How can a small protein grip a surface where greasy side chains lie among charged ones? That was the problem posed by this site on a bacterial short-chain dehydrogenase/reductase, where helices and a strand present leucines and a phenylalanine amid glutamates, aspartates, arginines and a lysine. Covering nonpolar atoms is generally favorable, but burying a charge without a partner is costly.

The target sequence: MSINVTGKVIVITGASSGLGDATARHLAAQGARVVLGAWRLERIEAVAEAIRADGGEALALKTDVTRADQVKALVRLAVDSFGRVDVMINNAGLMPHSPLVRPTRQEL

The starting binder, a nanobody: EVQLVESGGGLVQAGGSLRLSCVASGIDYDLYVMAWYRQPPGNERDWVATISGEVKYYADSVKGRFTVSRDNAKNTLYLQMNSLEPEDTATYYCWDPTSAIWGQGTLVTVSS

Residues are numbered sequentially along each chain, without an antibody numbering scheme. All structures and outcomes here were computed, by predicting each complex and assessing its interface, and none was measured.

The starting nanobody used its three CDR loops and its framework. CDR1 reached the target's L41, E45 and L77, CDR2 met R52, L59, S81 and F82, and CDR3 lay against L61 and K62. Framework residues Y37 and W47 engaged the target helix carrying R76, D80 and S81. Each mutant was built on, and compared with, the best design so far, called the reference.

The first mutant, S52W, replaced a CDR2 serine that only grazed the target's R52 and L59. It was a poorer predicted binder, and the starting design remained the reference. The model could not place the complex with confidence, perhaps because a rigid indole was too bulky for the space around the serine.

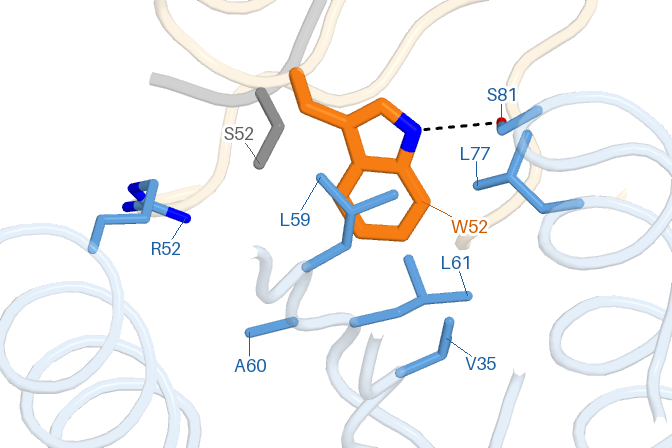
S52W near the target's R52, L59 and A60, with the old side chain in gray, the new one in orange and target residues in blue. Throughout, dashed lines are the polar contacts of just the one model drawn; the discussion ignores those that don't recur across predictions.

T50Q and Y57M came together in CDR2, where T50 had hydrogen-bonded to the target's S81 and Y57 had rested against L59 and F82. The pair was predicted to bind worse and was dropped. No reliable binding geometry emerged. Flexible side chains may have been poor substitutes for a short hydrogen bonder and a flat ring, though neither mutation could be blamed individually.

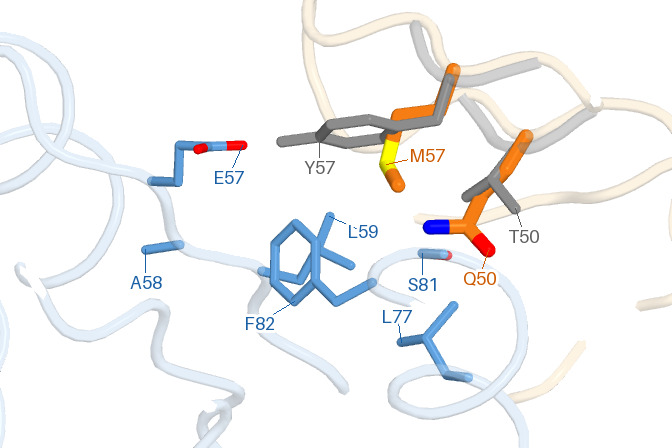
T50Q and Y57M, laid onto the earlier design's pose, near the target's L59, S81 and F82.

E54S changed a CDR2 glutamate that had no lasting contact with the target. This brought a predicted gain, and the mutant became the reference. The serine made no consistent contact either, so direct interactions did not explain the result. Removing a negative charge may have eased repulsion from this acid-rich surface.

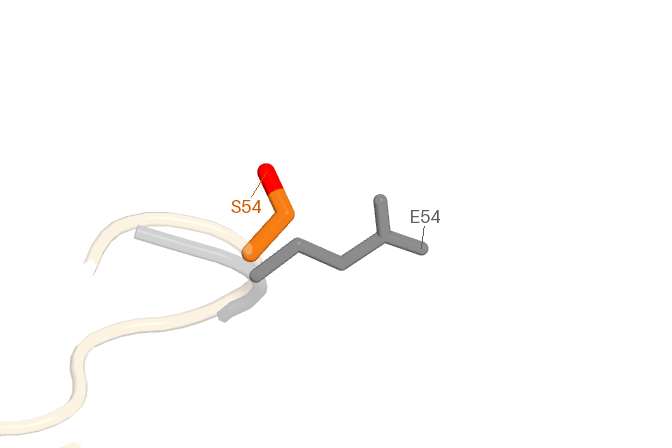
E54S, with no target residue close enough to be drawn.

Y32N and Y57A replaced a tyrosine in each of two loops. Y32 in CDR1 had touched the target's L41 and E45, while Y57 had covered L59, S81 and F82. By the model, this mutant was far less likely to bind, and it was discarded. Its placement on the target was uncertain. Losing aromatic surface was a plausible cause, but the mutant could not show which ring mattered.

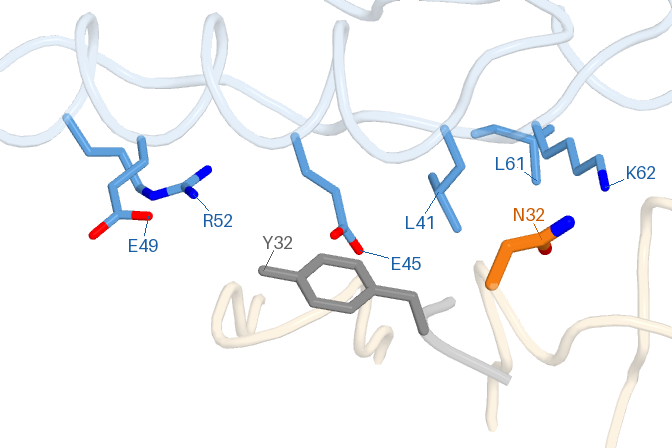
Y32N, with the target's L41, E45 and K62 among the residues drawn.

V55Q altered a CDR2 valine that leaned on the target's R52. The result was a predicted loss, so the valine stayed. Glutamine still reached R52, but the binder's D30 lost its contact with the target's L41. The longer side chain gained no hydrogen bond and may have nudged the binder out of position.

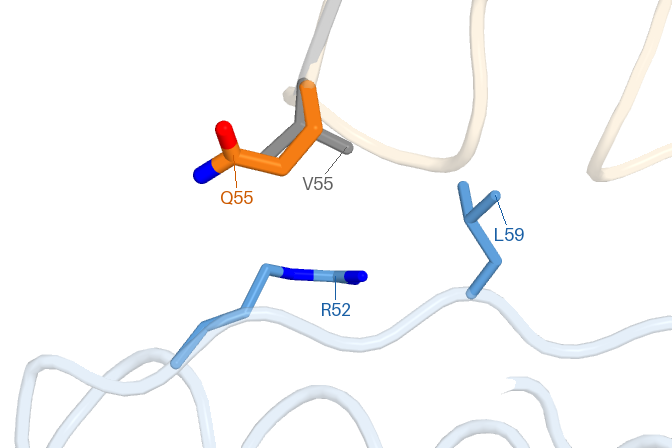
V55Q beside the target's R52 and L59.

In CDR3, T98A trimmed a threonine that sat against the target's K62. This was a better predicted binder and took over as the reference. Alanine only brushed the target's L61, K62 and Q70, so the gain did not come from tighter contact at this position. A smaller residue may have let the loop settle more comfortably.

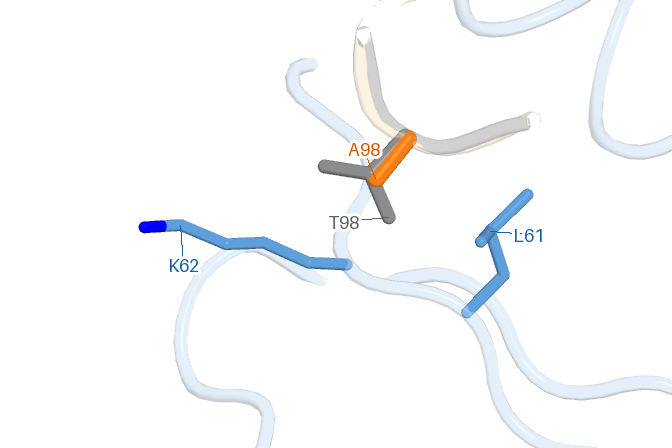
T98A next to the target's L61 and K62.

T50L and Y57N were then combined, replacing the threonine bonded to the target's S81 and the tyrosine lying over L59, S81 and F82. The model predicted much worse binding, and neither was kept. Again it found no dependable arrangement of the complex. Leucine has no hydroxyl to offer S81, and asparagine has little nonpolar surface, so either mutation could have contributed.

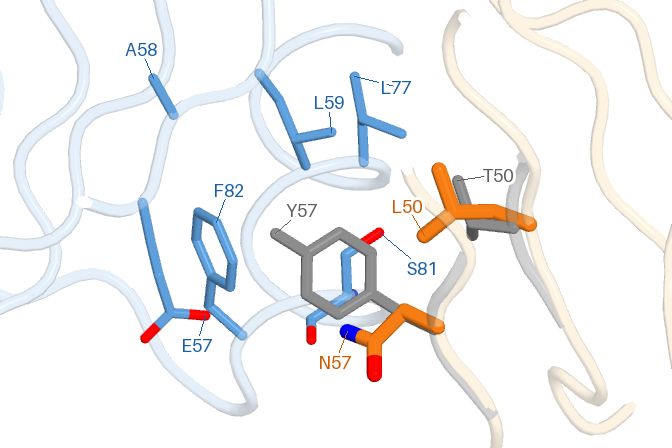
T50L and Y57N, laid onto the earlier design's pose, near the target's L59, S81 and F82.

S52T added a methyl group to the binder's serine, which was in glancing contact with the target's R52, L59 and A60. It was predicted to bind worse, leaving the reference unchanged. Threonine did settle against L59, so an extra nonpolar contact was evidently not enough. Branching so close to the backbone may have suited this spot poorly.

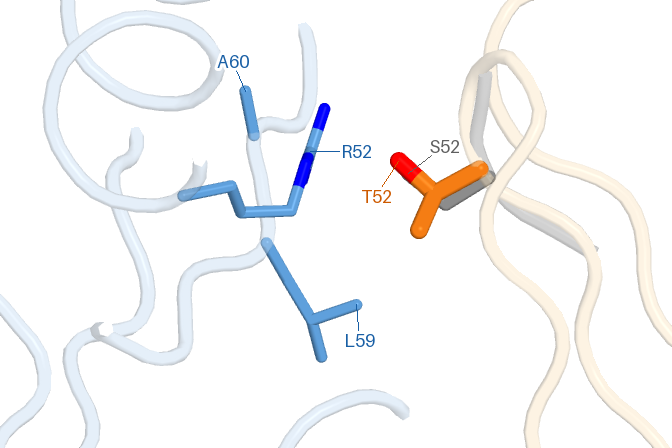
S52T with the target's R52, L59 and A60.

S52Q put a longer, polar side chain in place of that same lightly engaged serine. The mutant was more likely to bind, by the model, and became the reference. Glutamine lay against the target's L59 and A60 and hydrogen-bonded to R52 and the backbone of A60. The binder's Y57 also gained a hydrogen bond to the target's E57. A slender, flexible side chain with an amide tip could apparently reach the target's strand in a way that threonine and tryptophan could not.

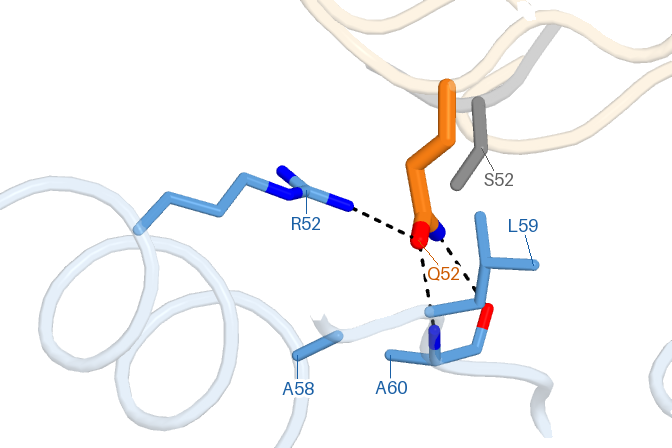
S52Q among the target's R52, A58, L59 and A60.

Y57F removed only the hydroxyl from the binder's tyrosine, which now bonded to the target's E57 as well as covering L59, S81 and F82. The predicted loss was large, and tyrosine was retained. Phenylalanine preserved the ring contacts but lost the bond to E57, and the framework's Y37 also lost its hydrogen bond to the target's R76. The hydroxyl probably helped hold the binder in a position that supported distant contacts too.

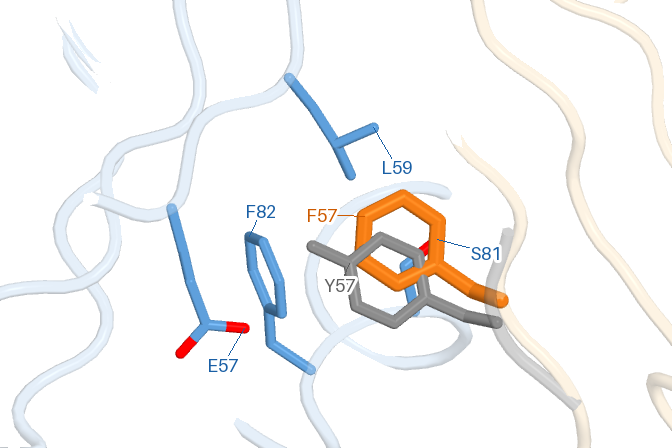
Y57F with the target's E57, L59, S81 and F82.

A100L enlarged a CDR3 alanine that had no regular partner on the target. Predicted binding improved, and the leucine was carried forward. It reached the target's D69 at the edge of the site. Leucine cannot pair with a charge, so the benefit probably came from added contact area, perhaps with the carboxylate still exposed to water.

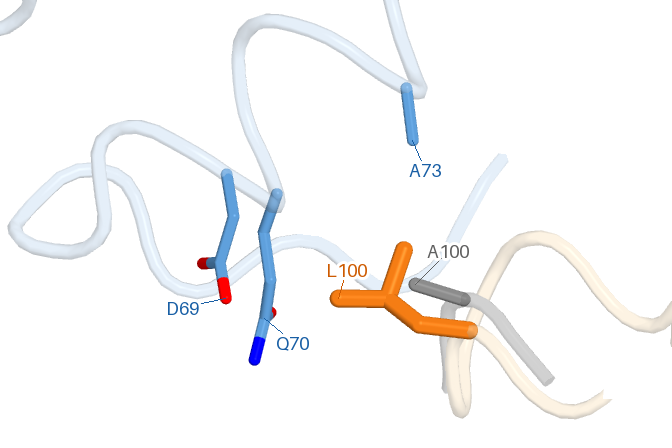
A100L near the target's D69, Q70 and A73.

A98P changed the CDR3 alanine that skimmed the target's L61, K62 and Q70. This mutant was a much poorer predicted binder and was set aside. Proline made firmer contact with L61, while the binder's Y32 left the target's L41 for E45 and a hydrogen bond to E49. A second proline directly after P97 may have constrained CDR3 enough to shift how the neighboring loop met the target.

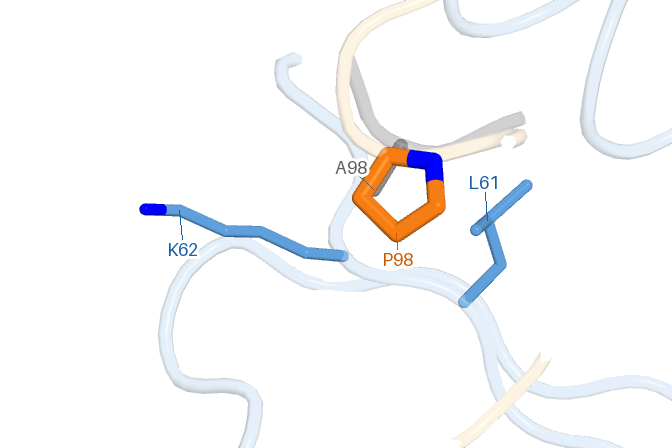
A98P beside the target's L61 and K62.

The next mutant paired Y29I in CDR1 with V55A in CDR2. Y29 had no persistent target contact, and V55 touched the target's R52. Together they gave a predicted gain, and both entered the reference. I29 likewise stayed off the target, and A55 kept the contact with R52. Elsewhere, the binder's Y32 picked up the target's K62, and T50 picked up L59. Less bulk at position 55 may have allowed a closer fit, but a change in CDR1 shape could equally have been responsible.

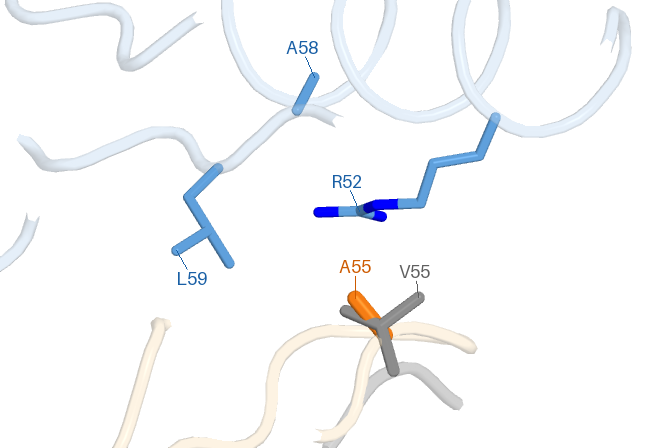
V55A with the target's R52, A58 and L59.

Y32F took the hydroxyl off the CDR1 tyrosine, which by then touched the target's L41 and K62. Predicted binding was about the same, so the reference stood. Phenylalanine kept L41 but not K62, and the framework's W102 came against the target's R76. Unlike the hydroxyl of the binder's Y57, this one appeared dispensable.

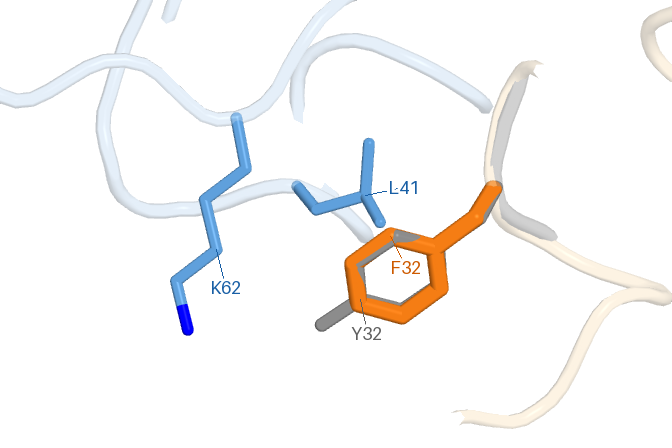
Y32F near the target's L41 and K62.

A55Y with Y57A effectively moved a tyrosine along CDR2. A55 had touched the target's R52, while Y57 had bonded to E57 and covered L59, S81 and F82. The swap was predicted to bind worse and was not adopted. Y55 contacted R52, took over L59 and F82, and hydrogen-bonded to the backbone of S81, whereas A57 only grazed S81. The binder's W95 also met the target's A73. The relocated ring thus recovered much of the nonpolar contact, and the missing bond to E57 may explain the shortfall.

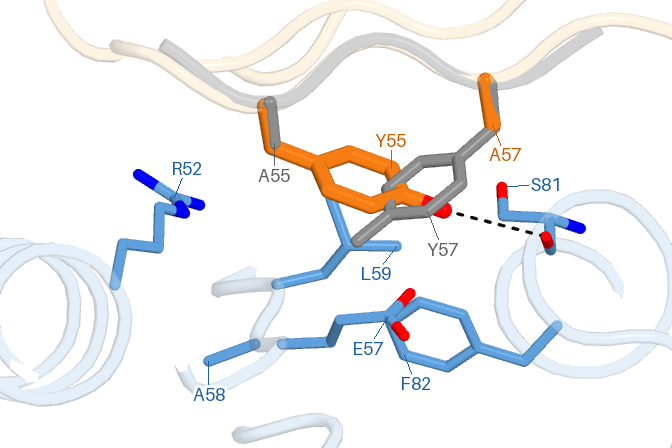
A55Y and Y57A with the target's R52, E57, L59, S81 and F82.

G53A added a methyl group to a CDR2 glycine lying loosely by the target's E49 and R52. The prediction hardly moved, and glycine was kept. Alanine made only faint contact with those residues and E45, suggesting that there was room for it but little to gain.

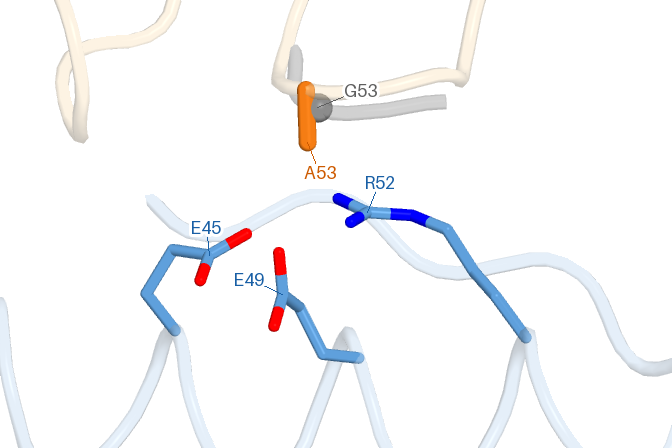
G53A near the target's E45, E49 and R52.

G53N placed an amide at the same glycine, on the fringe of the target's E49 and R52. This mutant was about as likely to bind as the reference, by the model, and did not replace it. Asparagine rested against E49, and the binder's W95 gained contact with the target's A73. With no hydrogen bond from the amide, the added contact probably counted for little.

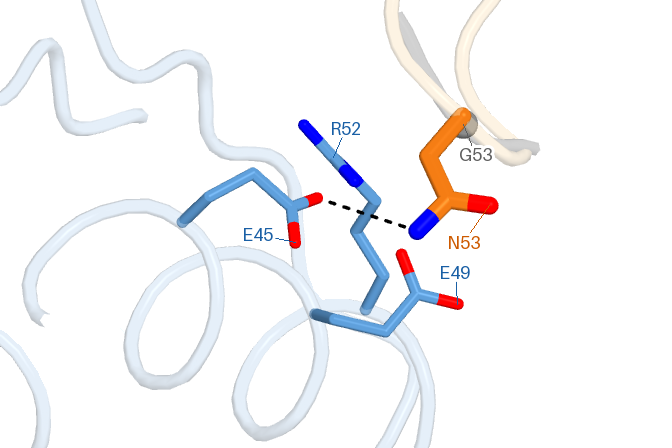
G53N with the target's E45, E49 and R52.

Y32N was then tried alone, removing the CDR1 ring that touched the target's L41 and K62. There was no clear predicted gain or loss, and the reference was kept. Asparagine scarcely reached L41, while the binder's W95 and W102 gained contacts with the target's A73 and R76, respectively. This pointed to Y57A as the likelier culprit in the earlier Y32N and Y57A mutant, although the surrounding sequence had changed since then.

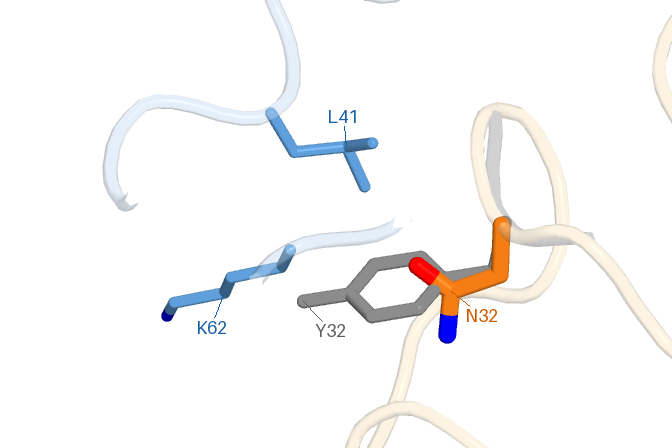
Y32N beside the target's L41 and K62.

Q52S restored the binder's original serine. In the current reference, the glutamine touched the target's E45 and A60 and bonded to the A60 backbone. The reversion was a poorer predicted binder, so glutamine stayed. Serine hydrogen-bonded to the target's R52, the binder's S54 bonded to E49, and Y37 gained packing against D80. However, the binder lost the contacts of Y32 with K62 and T50 with L59, along with the bond from Y57 to E57. New bonds to the target's helix apparently could not replace the hold on its strand.

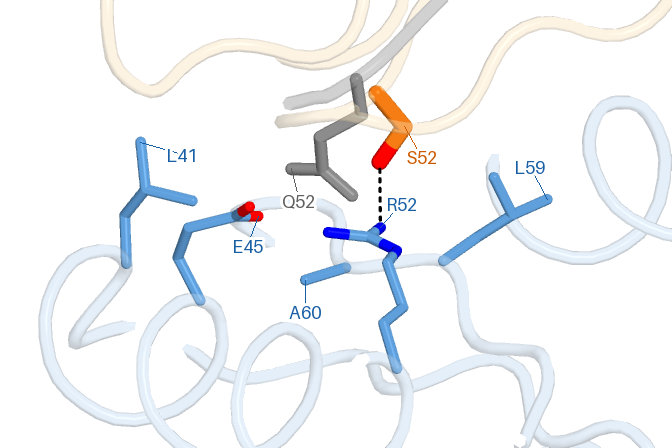
Q52S with the target's E45, R52, L59 and A60.

The best design overall carried Y29I, S52Q, E54S, V55A, T98A and A100L. It was a far better predicted binder than the starting nanobody, and its interface was modelled with confidence.

Its sequence: EVQLVESGGGLVQAGGSLRLSCVASGIDIDLYVMAWYRQPPGNERDWVATIQGSAKYYADSVKGRFTVSRDNAKNTLYLQMNSLEPEDTATYYCWDPASLIWGQGTLVTVSS

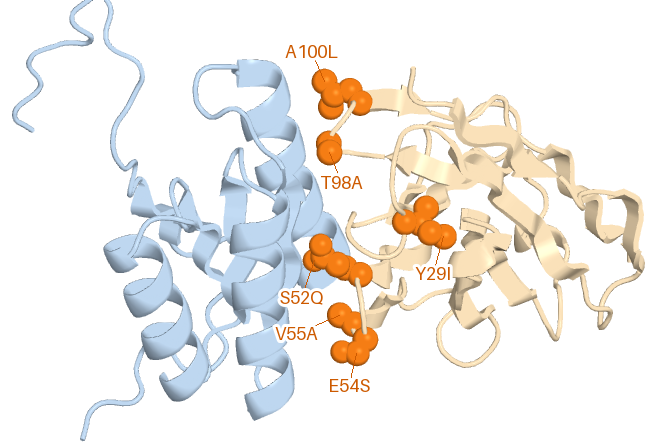
The final complex, with the target in pale blue, the binder in pale orange and the side chains that differ from the start as orange spheres.

For this target, the predictions favor a binder that grips the strand from E57 to K62 with both nonpolar contact and well-placed hydrogen bonds. They favor tyrosine at binder position 57, with its ring over the target's L59 and F82 and its hydroxyl available to E57, and glutamine at position 52, reaching the backbone of the target's A60. Around this core, the modelled interface used the binder's Y37, W47 and T50 along the target helix from R76 to S81, V33 and P97 on L61, and L31 near L41. None of those binder residues was tested individually.

Toward the edges, the predictions favor alanine at binder position 98, serine over glutamate at 54, and leucine at 100 to reach the target's D69. A small residue at 55 also looks suitable, though alanine's predicted gain was shared with Y29I. Positions 32 and 53 tolerated the single mutations tried. The predictions argue against replacing the binder's Y57, even with phenylalanine, and against tryptophan or threonine at 52, glutamine at 55 and proline at 98. Above all, they favor preserving the hold on the strand over collecting extra contacts around it.